# Mutations in a minibinder against a PilZ domain-containing protein

The target was a PilZ domain-containing protein from Oryzomicrobium, or possibly one domain of it. Its site spanned strands and loops, mixing aromatic and aliphatic side chains with polar and charged groups.

Target sequence: MIEHRMHRRFPVRWPVAIVFDHAAERSTYRGLTWDLSLGGAAILSERNLFVPGTVTLLISVPPLYPDHRQPLIEVRAKMAYTVLSNTHDCFRLGIRFEQFKDNGEQRLLDCLQARYEIIA

Starting binder, 86 residues: QSQQQQQQQEKLLKKLTKLFIKNSDKSLETLYEKTVKEIKKGGLTKFSPKVVRGSVENFLDLVKQGGSVKENAEAVAENLVPQLFQ

The two are predicted to dock like this:
């Protein structure tokens, strides 16, 4: 039986880049996570951005320790919605994750577990 | 959300999509003004100018980046219309 599972959302403020390959040209839009789960993210942006089709989201995880390096987490995603956020005086972009590159899902989980207690 | 509101959204979506396709070569200000006028003709007076201007800018940027004008118009209008009823 497949049970609908809510992914817990974590209130992290991590830089992201939304990369869109349109025809032969690549466009990149910057944002900041408002919240993030293994299944998606809400991204703060100064632009009312919506890009059709699948995009690549690059998530830059700030290191917890000065001597650690955290790679970019790359995930194929779709933009789901945009709303104006009065609280932040910017737009909030809803993004749904579809496919992590390589072991990106496990790396994201590891990054979250390093910051939050996650009970399985 | 009522069945009446869904019909209003659907009509506005079609009108804005056609407007974007027809005016993909216009300036931001010109298309913004036409878009606001069309929204008001549809009976909406409570909407954010920032939302509308941002959507028009997004559409024109996508067109400049070389994609299908029709697909860009459909996508941007589909994203814009729900924001007008919030």
């Amino acid at each position: 039986m497949i049970e609908h599972r809510m992914h817990r959302r974590f209130p992290v403020r991590w830089p992201v880049a939304i990369v869109f390959d349109h025809a032969a040209e690549r466009s990149t839009y910057r944002g900041l996570t408002w919240d993030l789960s293994l299944g998606g993210a809400a991204i703060l942006s100064e632009r009312n951005l919506f890009v059709p089709g699948t995009v690549t989201l690059l998530i830059s995880v700030p290191p917890l320790y000065p001597d650690h390096r955290q790679p970019l987490i790359e995930v194929r995603a779709k933009m789901a919605y945009t709303v104006l956020s009065n609280t932040h005086d910017c737009f909030r972009l809803g993004i749904r994750f579809e496919q992590f590159k390589d072991n990106g899902e496990q790396r994201l989980l590891d990054c979250l577990q390093a910051r939050y207690e996650i009970i399985a | 959300q009522s069945q009446q509101q869904q019909q209003q959204q659907e009509k506005l979506l079609k009108k804005l999509t056609k407007l974007f396709i027809k005016n993909s070569d216009k300036s931001l200000e010109t298309l913004y003004e036409k878009t606001v006028k069309e929204i008001k003709k549809g009976g909406l007076t409570k909407f954010s100018p920032k939302v509308v201007r941002g959507s028009v800018e997004n559409f024109l940027d996508l067109v400049k980046q070389g994609g299908s004008v029709k697909e860009n118009a459909e996508a941007v209008a589909e994203n814009l219309v729900p924001q007008l009823f919030q």

The binder initially engaged the site through helices 3 and 4, making nonpolar contacts with target residues including F20, F50 and P52, hydrogen bonds with target S27, Y29 and N48, and salt bridges with target R47 and D89. All structures and changes in binding were computed, not measured. Each candidate was made from, and compared with, the best design so far, termed the incumbent.

## Candidate 1

K50Y + G54H was predicted to destabilize the complex severely. Binder K50 had held target D89 through a salt bridge and a backbone hydrogen bond, while binder G54 lay close to target N48. The candidate could not be placed reliably. Lost charge or crowding where glycine had been could each be responsible.

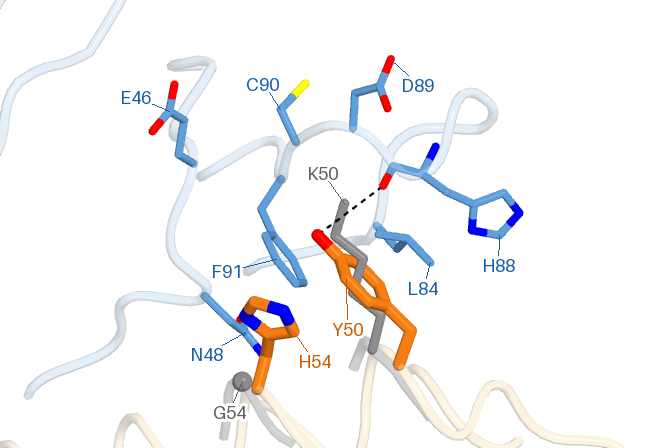
K50Y + G54H, with old side chains in gray, new ones in orange and target residues, including N48, D89 and F91, in blue. Throughout, dashed lines are the polar contacts of just the one model drawn; the text counts only contacts that most of the models share.

## Candidate 2

With L62D + Q65N, predicted binding was far weaker. Binder L62 had rested against target F20, and binder Q65 had hydrogen-bonded to target S27 and Y29. No dependable binding geometry emerged. A carboxylate probably suited the aromatic surface poorly, although the shorter amide may also have mattered.

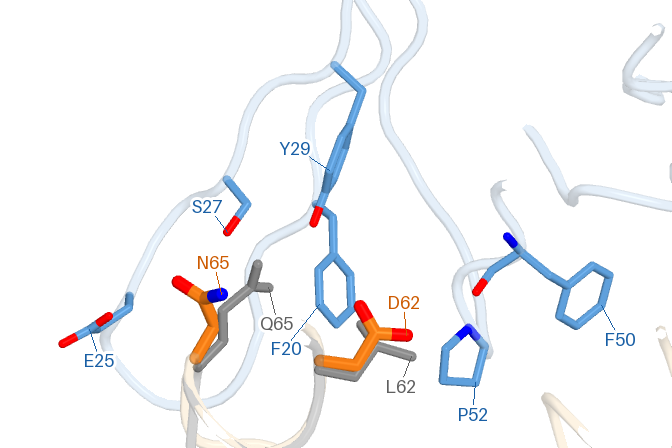
L62D + Q65N laid onto the earlier design's pose, near target F20, S27 and Y29.

## Candidate 3

I39V + Q65L strengthened the modelled interaction, and both mutations were carried forward. On helix 3, position 65 exchanged hydrogen bonds to target S27 and Y29 for nonpolar contact with target F20. Position 39, on helix 2, had no consistent target contact before or after. Covering the aromatic ring with leucine seemed the likelier cause, but neither mutation was tested alone.

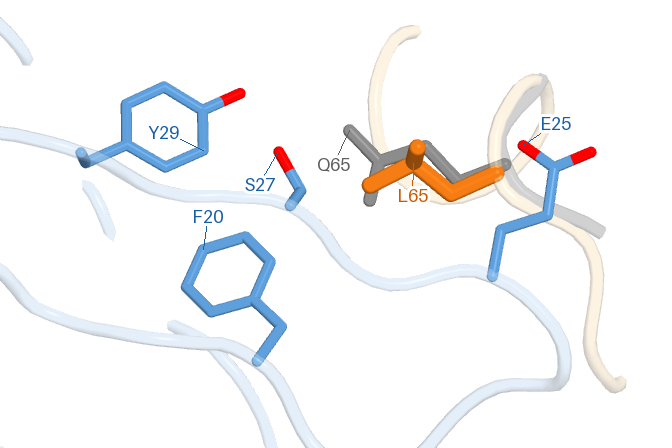
Q65L with target F20, E25, S27 and Y29.

## Candidate 4

Predicted binding fell sharply with N58Q. On helix 3, N58 had lain against target L49 and hydrogen-bonded to the backbone of target F50. Glutamine retained the amide, yet the candidate's placement became uncertain. Its extra methylene may have pushed that amide out of register with a backbone partner that had little freedom to adjust.

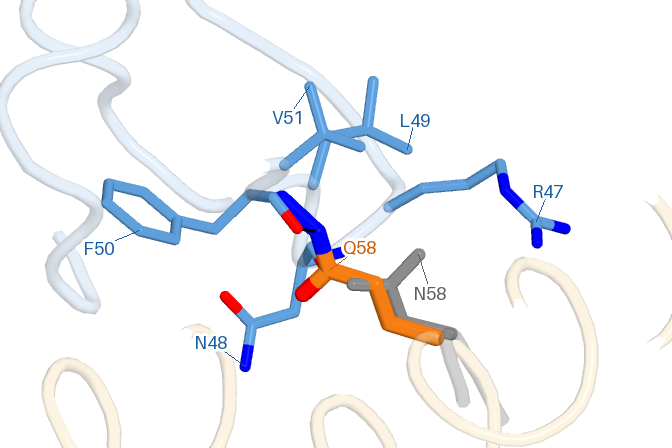
N58Q with target N48, L49 and F50.

## Candidate 5

V51I + L62M was predicted to destabilize the complex. Binder I51 still touched target L84 but lacked the valine's backbone hydrogen bond to target N48, while binder M62 met target V51. Binder Q83 also lost its bond to target N48, and binder L65 left target F20. New hydrogen bonds to the backbone of target T82 apparently did not compensate.

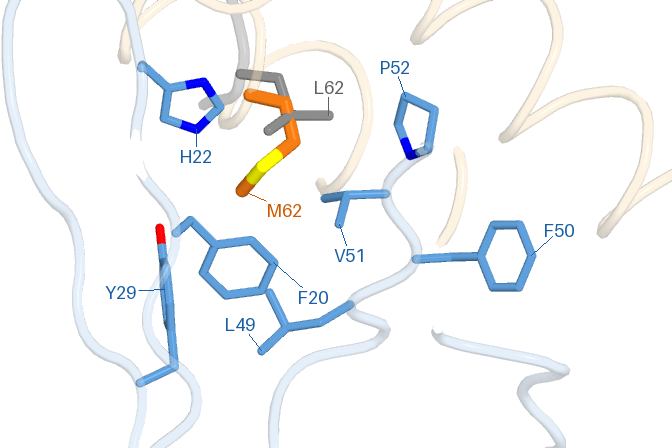
L62M with target F20, F50, V51 and P52.

## Candidate 6

The modelled interaction became much weaker with V51F + N58G. Binder V51 had contacted target N48 and L84, and binder N58 target L49 and F50; the new contacts could not be assigned with confidence. Phenylalanine may have been too bulky, and glycine both removed the amide and may have loosened helix 3. Their effects were not separated.

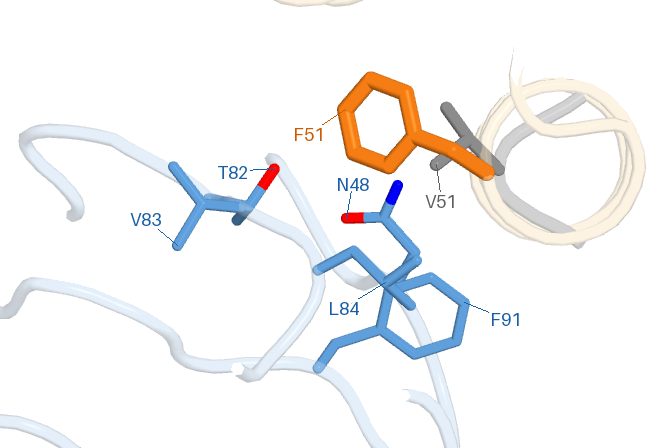
V51F with target N48, L84 and F91.

## Candidate 7

N79R greatly weakened predicted binding. The asparagine, on helix 4, had sat against target F50, whereas the arginine candidate gave no trustworthy arrangement of the two chains. A long, charged side chain was plausibly hard to accommodate beside that ring.

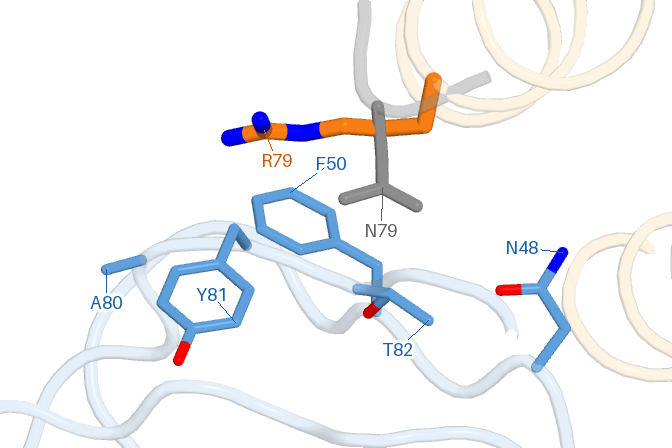
N79R with target N48, F50 and T82.

## Candidate 8

P82R was predicted to stabilize the complex and entered the incumbent. Neither residue at this helix 4 position made lasting contact with the target. Elsewhere, binder L62 gained contact with target V51, and binder Q83 a hydrogen bond to the backbone of target T82. Because proline interrupts helical hydrogen bonding, its removal may have helped the helix settle against the site.

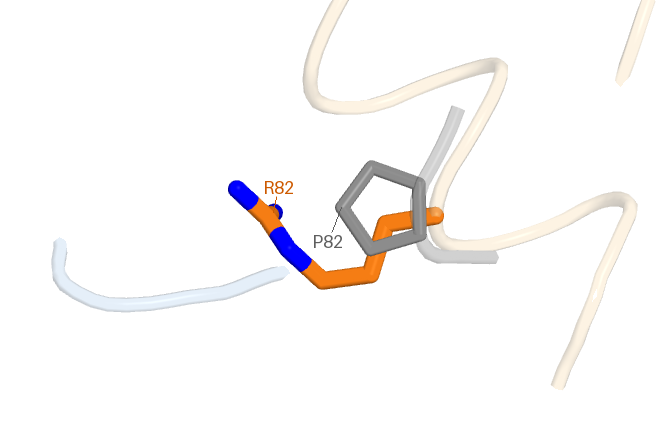
P82R, with no target residue close enough to be drawn.

## Candidate 9

Predicted binding was stronger with D61E, which was retained. On helix 3, glutamate preserved the salt bridge to target R47 and added packing and a hydrogen bond with target Y29, probably through its longer reach. Binder N79 gained a hydrogen bond to the backbone of target T82, while binder K50 traded its salt bridge with target D89 for a hydrogen bond to the backbone of target H88.

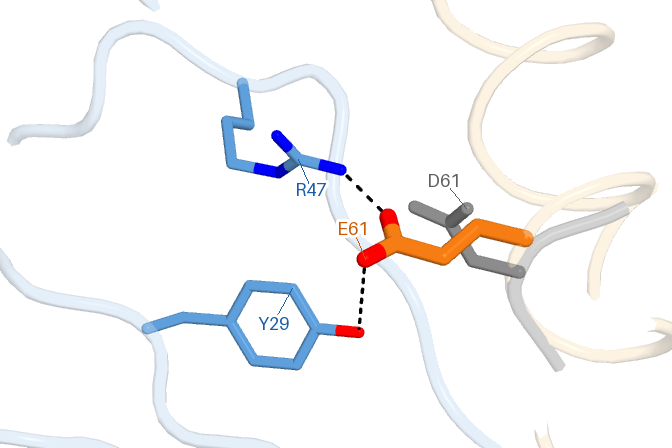
D61E with target Y29 and R47.

## Candidate 10

K14E left predicted binding essentially unchanged and was not adopted. Neither lysine nor glutamate at this helix 1 position steadily engaged the target, consistent with the charge reversal having little effect.

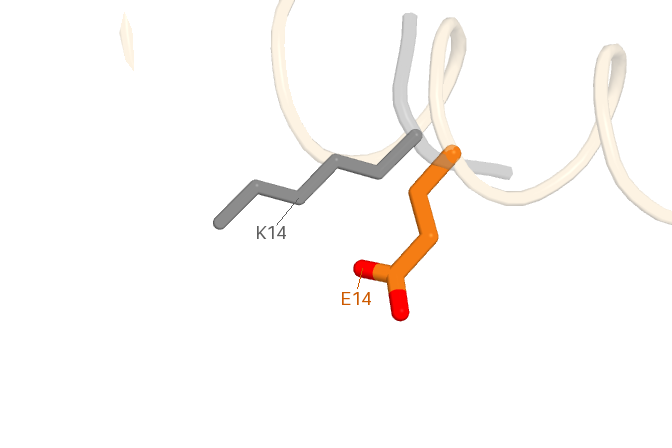
K14E, with no target residue near enough to show.

## Candidate 11

N72Y made the modelled interaction stronger, giving a new incumbent. The helix 4 asparagine had only grazed target P52, whereas tyrosine lay against both target F20 and P52. Neighbouring binder E71 also reached target P52. Broader coverage of this nonpolar patch seemed to outweigh the loss of the hydrogen bond between binder E61 and target Y29.

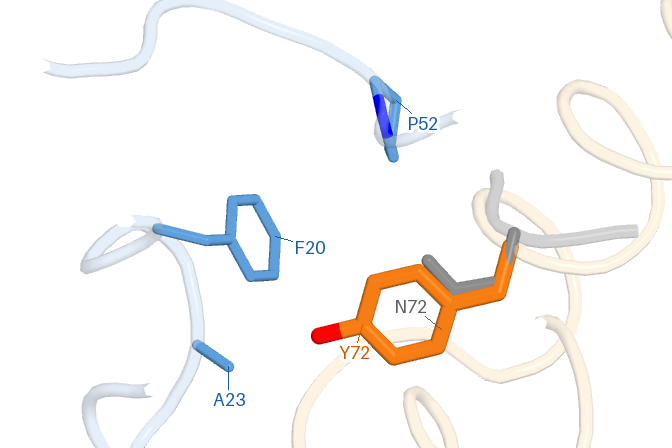
N72Y with target F20, A23 and P52.

## Candidate 12

With G66S, predicted binding was weaker. The glycine, in the loop after helix 3, had lightly brushed target A23 and A24. Serine contacted target H22, but the main chain of binder L65 lost its hydrogen bonds to the backbone of target A24 and E25, and binder Y72 left target F20. Glycine's flexibility may have permitted the close backbone pairing.

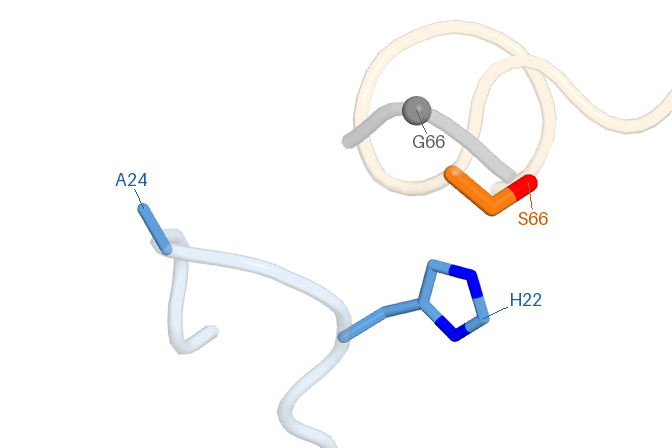
G66S with target H22 and A24.

## Candidate 13

K14E, applied to the newer incumbent, again made no appreciable difference to the modelled interaction and was set aside. Binder position 14 still lacked a consistent partner. Binder K50 regained its salt bridge with target D89 and binder L65 touched target E25, so added contacts did not necessarily signal improvement.

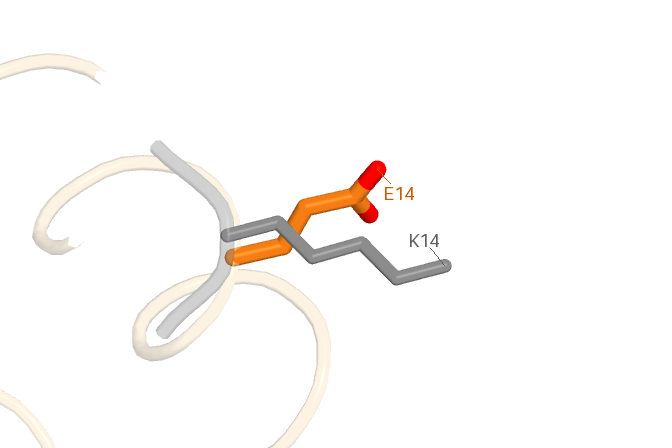
K14E, with no target residue in drawing range.

## Candidate 14

Y72F + E78K was predicted to stabilize the complex, and both helix 4 mutations were kept. Without its hydroxyl, the ring at position 72 stayed on target P52 and contacted target A23 instead of F20. Position 78 had no persistent target contact in either form. Binder L65 gained contacts with target A23 and E25, and binder K50 a salt bridge with target D89. A closer fit to the target loop was plausible, but an indirect effect of the charge reversal could not be excluded.

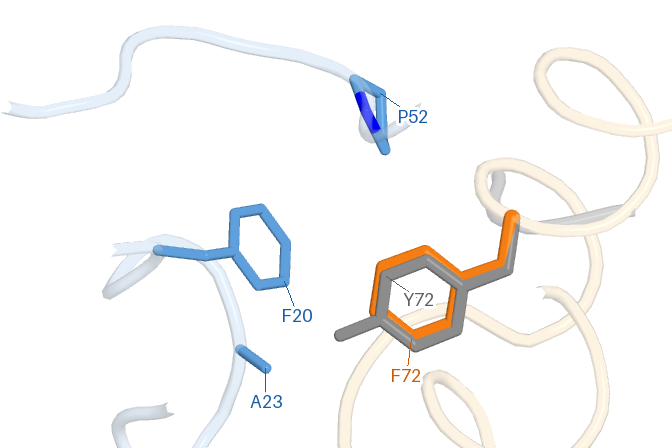
Y72F with target F20, A23 and P52.

## Candidate 15

E71L weakened the modelled interaction. On helix 4, leucine maintained contact with target P52 but could not replace the glutamate's hydrogen bond to target H22. Binder L65 lost its packing against target A23 and E25, and binder G66 its backbone bond with target A24, suggesting that the glutamate had helped position this target loop.

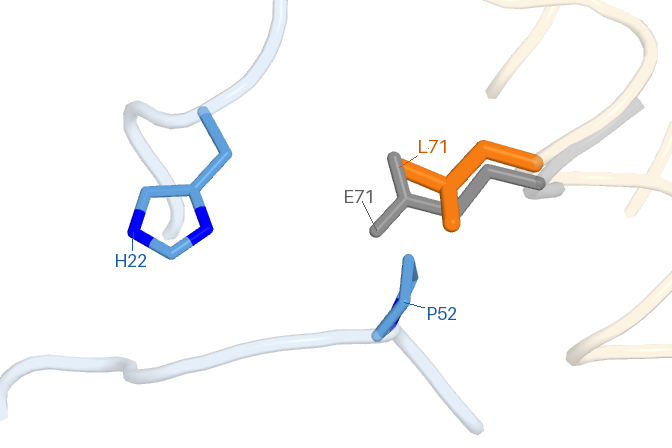
E71L with target H22 and P52.

## Candidate 16

N79L was predicted to destabilize the complex greatly. Binder N79 had combined contact with target F50 and a hydrogen bond to the backbone of target T82. Leucine is similar in size, but its side chain cannot form that bond, and no reliable placement was found. Together with N79R, this suggested a need for a compact polar residue.

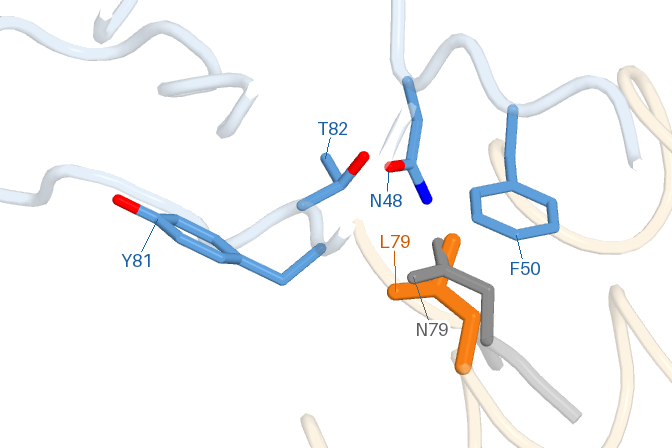
N79L with target F50, Y81 and T82.

## Candidate 17

Predicted binding stayed about the same with K50R, so the incumbent kept lysine. Arginine preserved contact with target F91 and the hydrogen bond to the backbone of target D89, while its salt bridge switched from target D89 to E46. Either long, positive side chain appeared to suit this position.

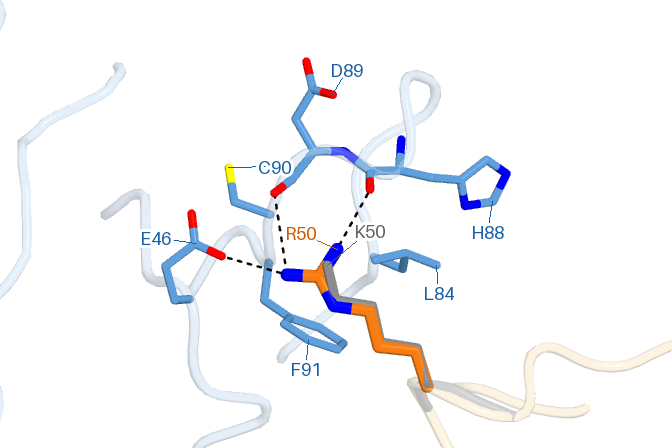
K50R with target E46, D89 and F91.

## Candidate 18

L62K made the modelled interaction far weaker. Lysine retained the leucine's contacts with target F20 and V51 and even added a hydrogen bond to target Y29. However, binder L65 lost contact with target A23 and S27, and binder G66 its backbone bond with target A24. The cost of burying a charge among nonpolar groups could explain why the decline was so large.

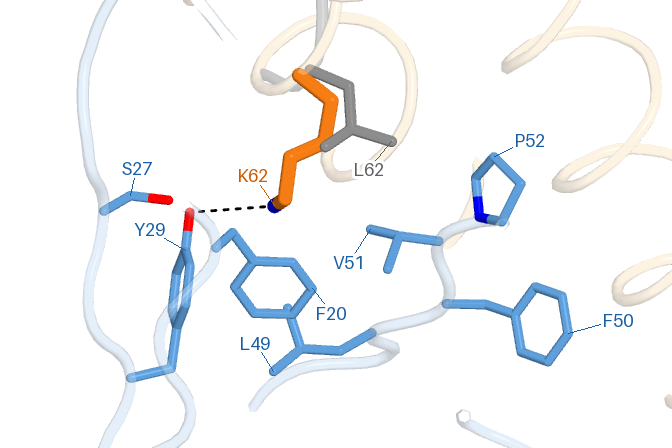
L62K with target F20, Y29 and V51.

## The final design and the preferences of the site

Candidate 14 was the best overall, with predicted binding far stronger than that of the starting design. It carried I39V + D61E + Q65L + N72F + E78K + P82R.

Final sequence: QSQQQQQQQEKLLKKLTKLFIKNSDKSLETLYEKTVKEVKKGGLTKFSPKVVRGSVENFLELVKLGGSVKEFAEAVAKNLVRQLFQ

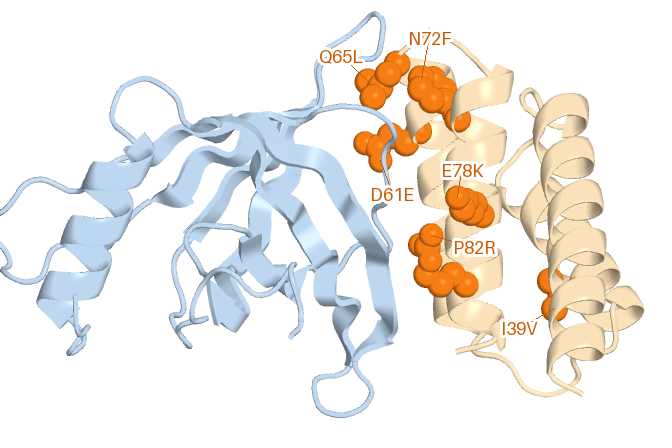
The whole final complex, with the target in pale blue, the binder in pale orange and side chains that differ from the start as orange spheres.

The predictions favored nonpolar coverage of target F20, A23, F50, V51 and P52, supplied by binder leucines at 62 and 65, an aromatic ring at 72 and the unvaried alanine at 75. Around this patch they favored polar groups of suitable reach: binder E61 for target R47 and Y29, binder E71 for target H22, and lysine or arginine at binder position 50 near target D89. Asparagine was preferred at binder positions 58 and 79, where it bonded to the target backbone. Binder V51, S55 and Q83 held target N48, and binder G66 suited the backbone pairing with the target loop. Away from direct contact, arginine was favored over proline at binder position 82.

The predictions argued against charge at binder position 62, a longer amide at 58, arginine or leucine at 79, serine at 66 and leucine at 71. Larger residues at binder positions 51 and 54, and tyrosine at 50, also warranted caution, although they were tested only in paired mutations.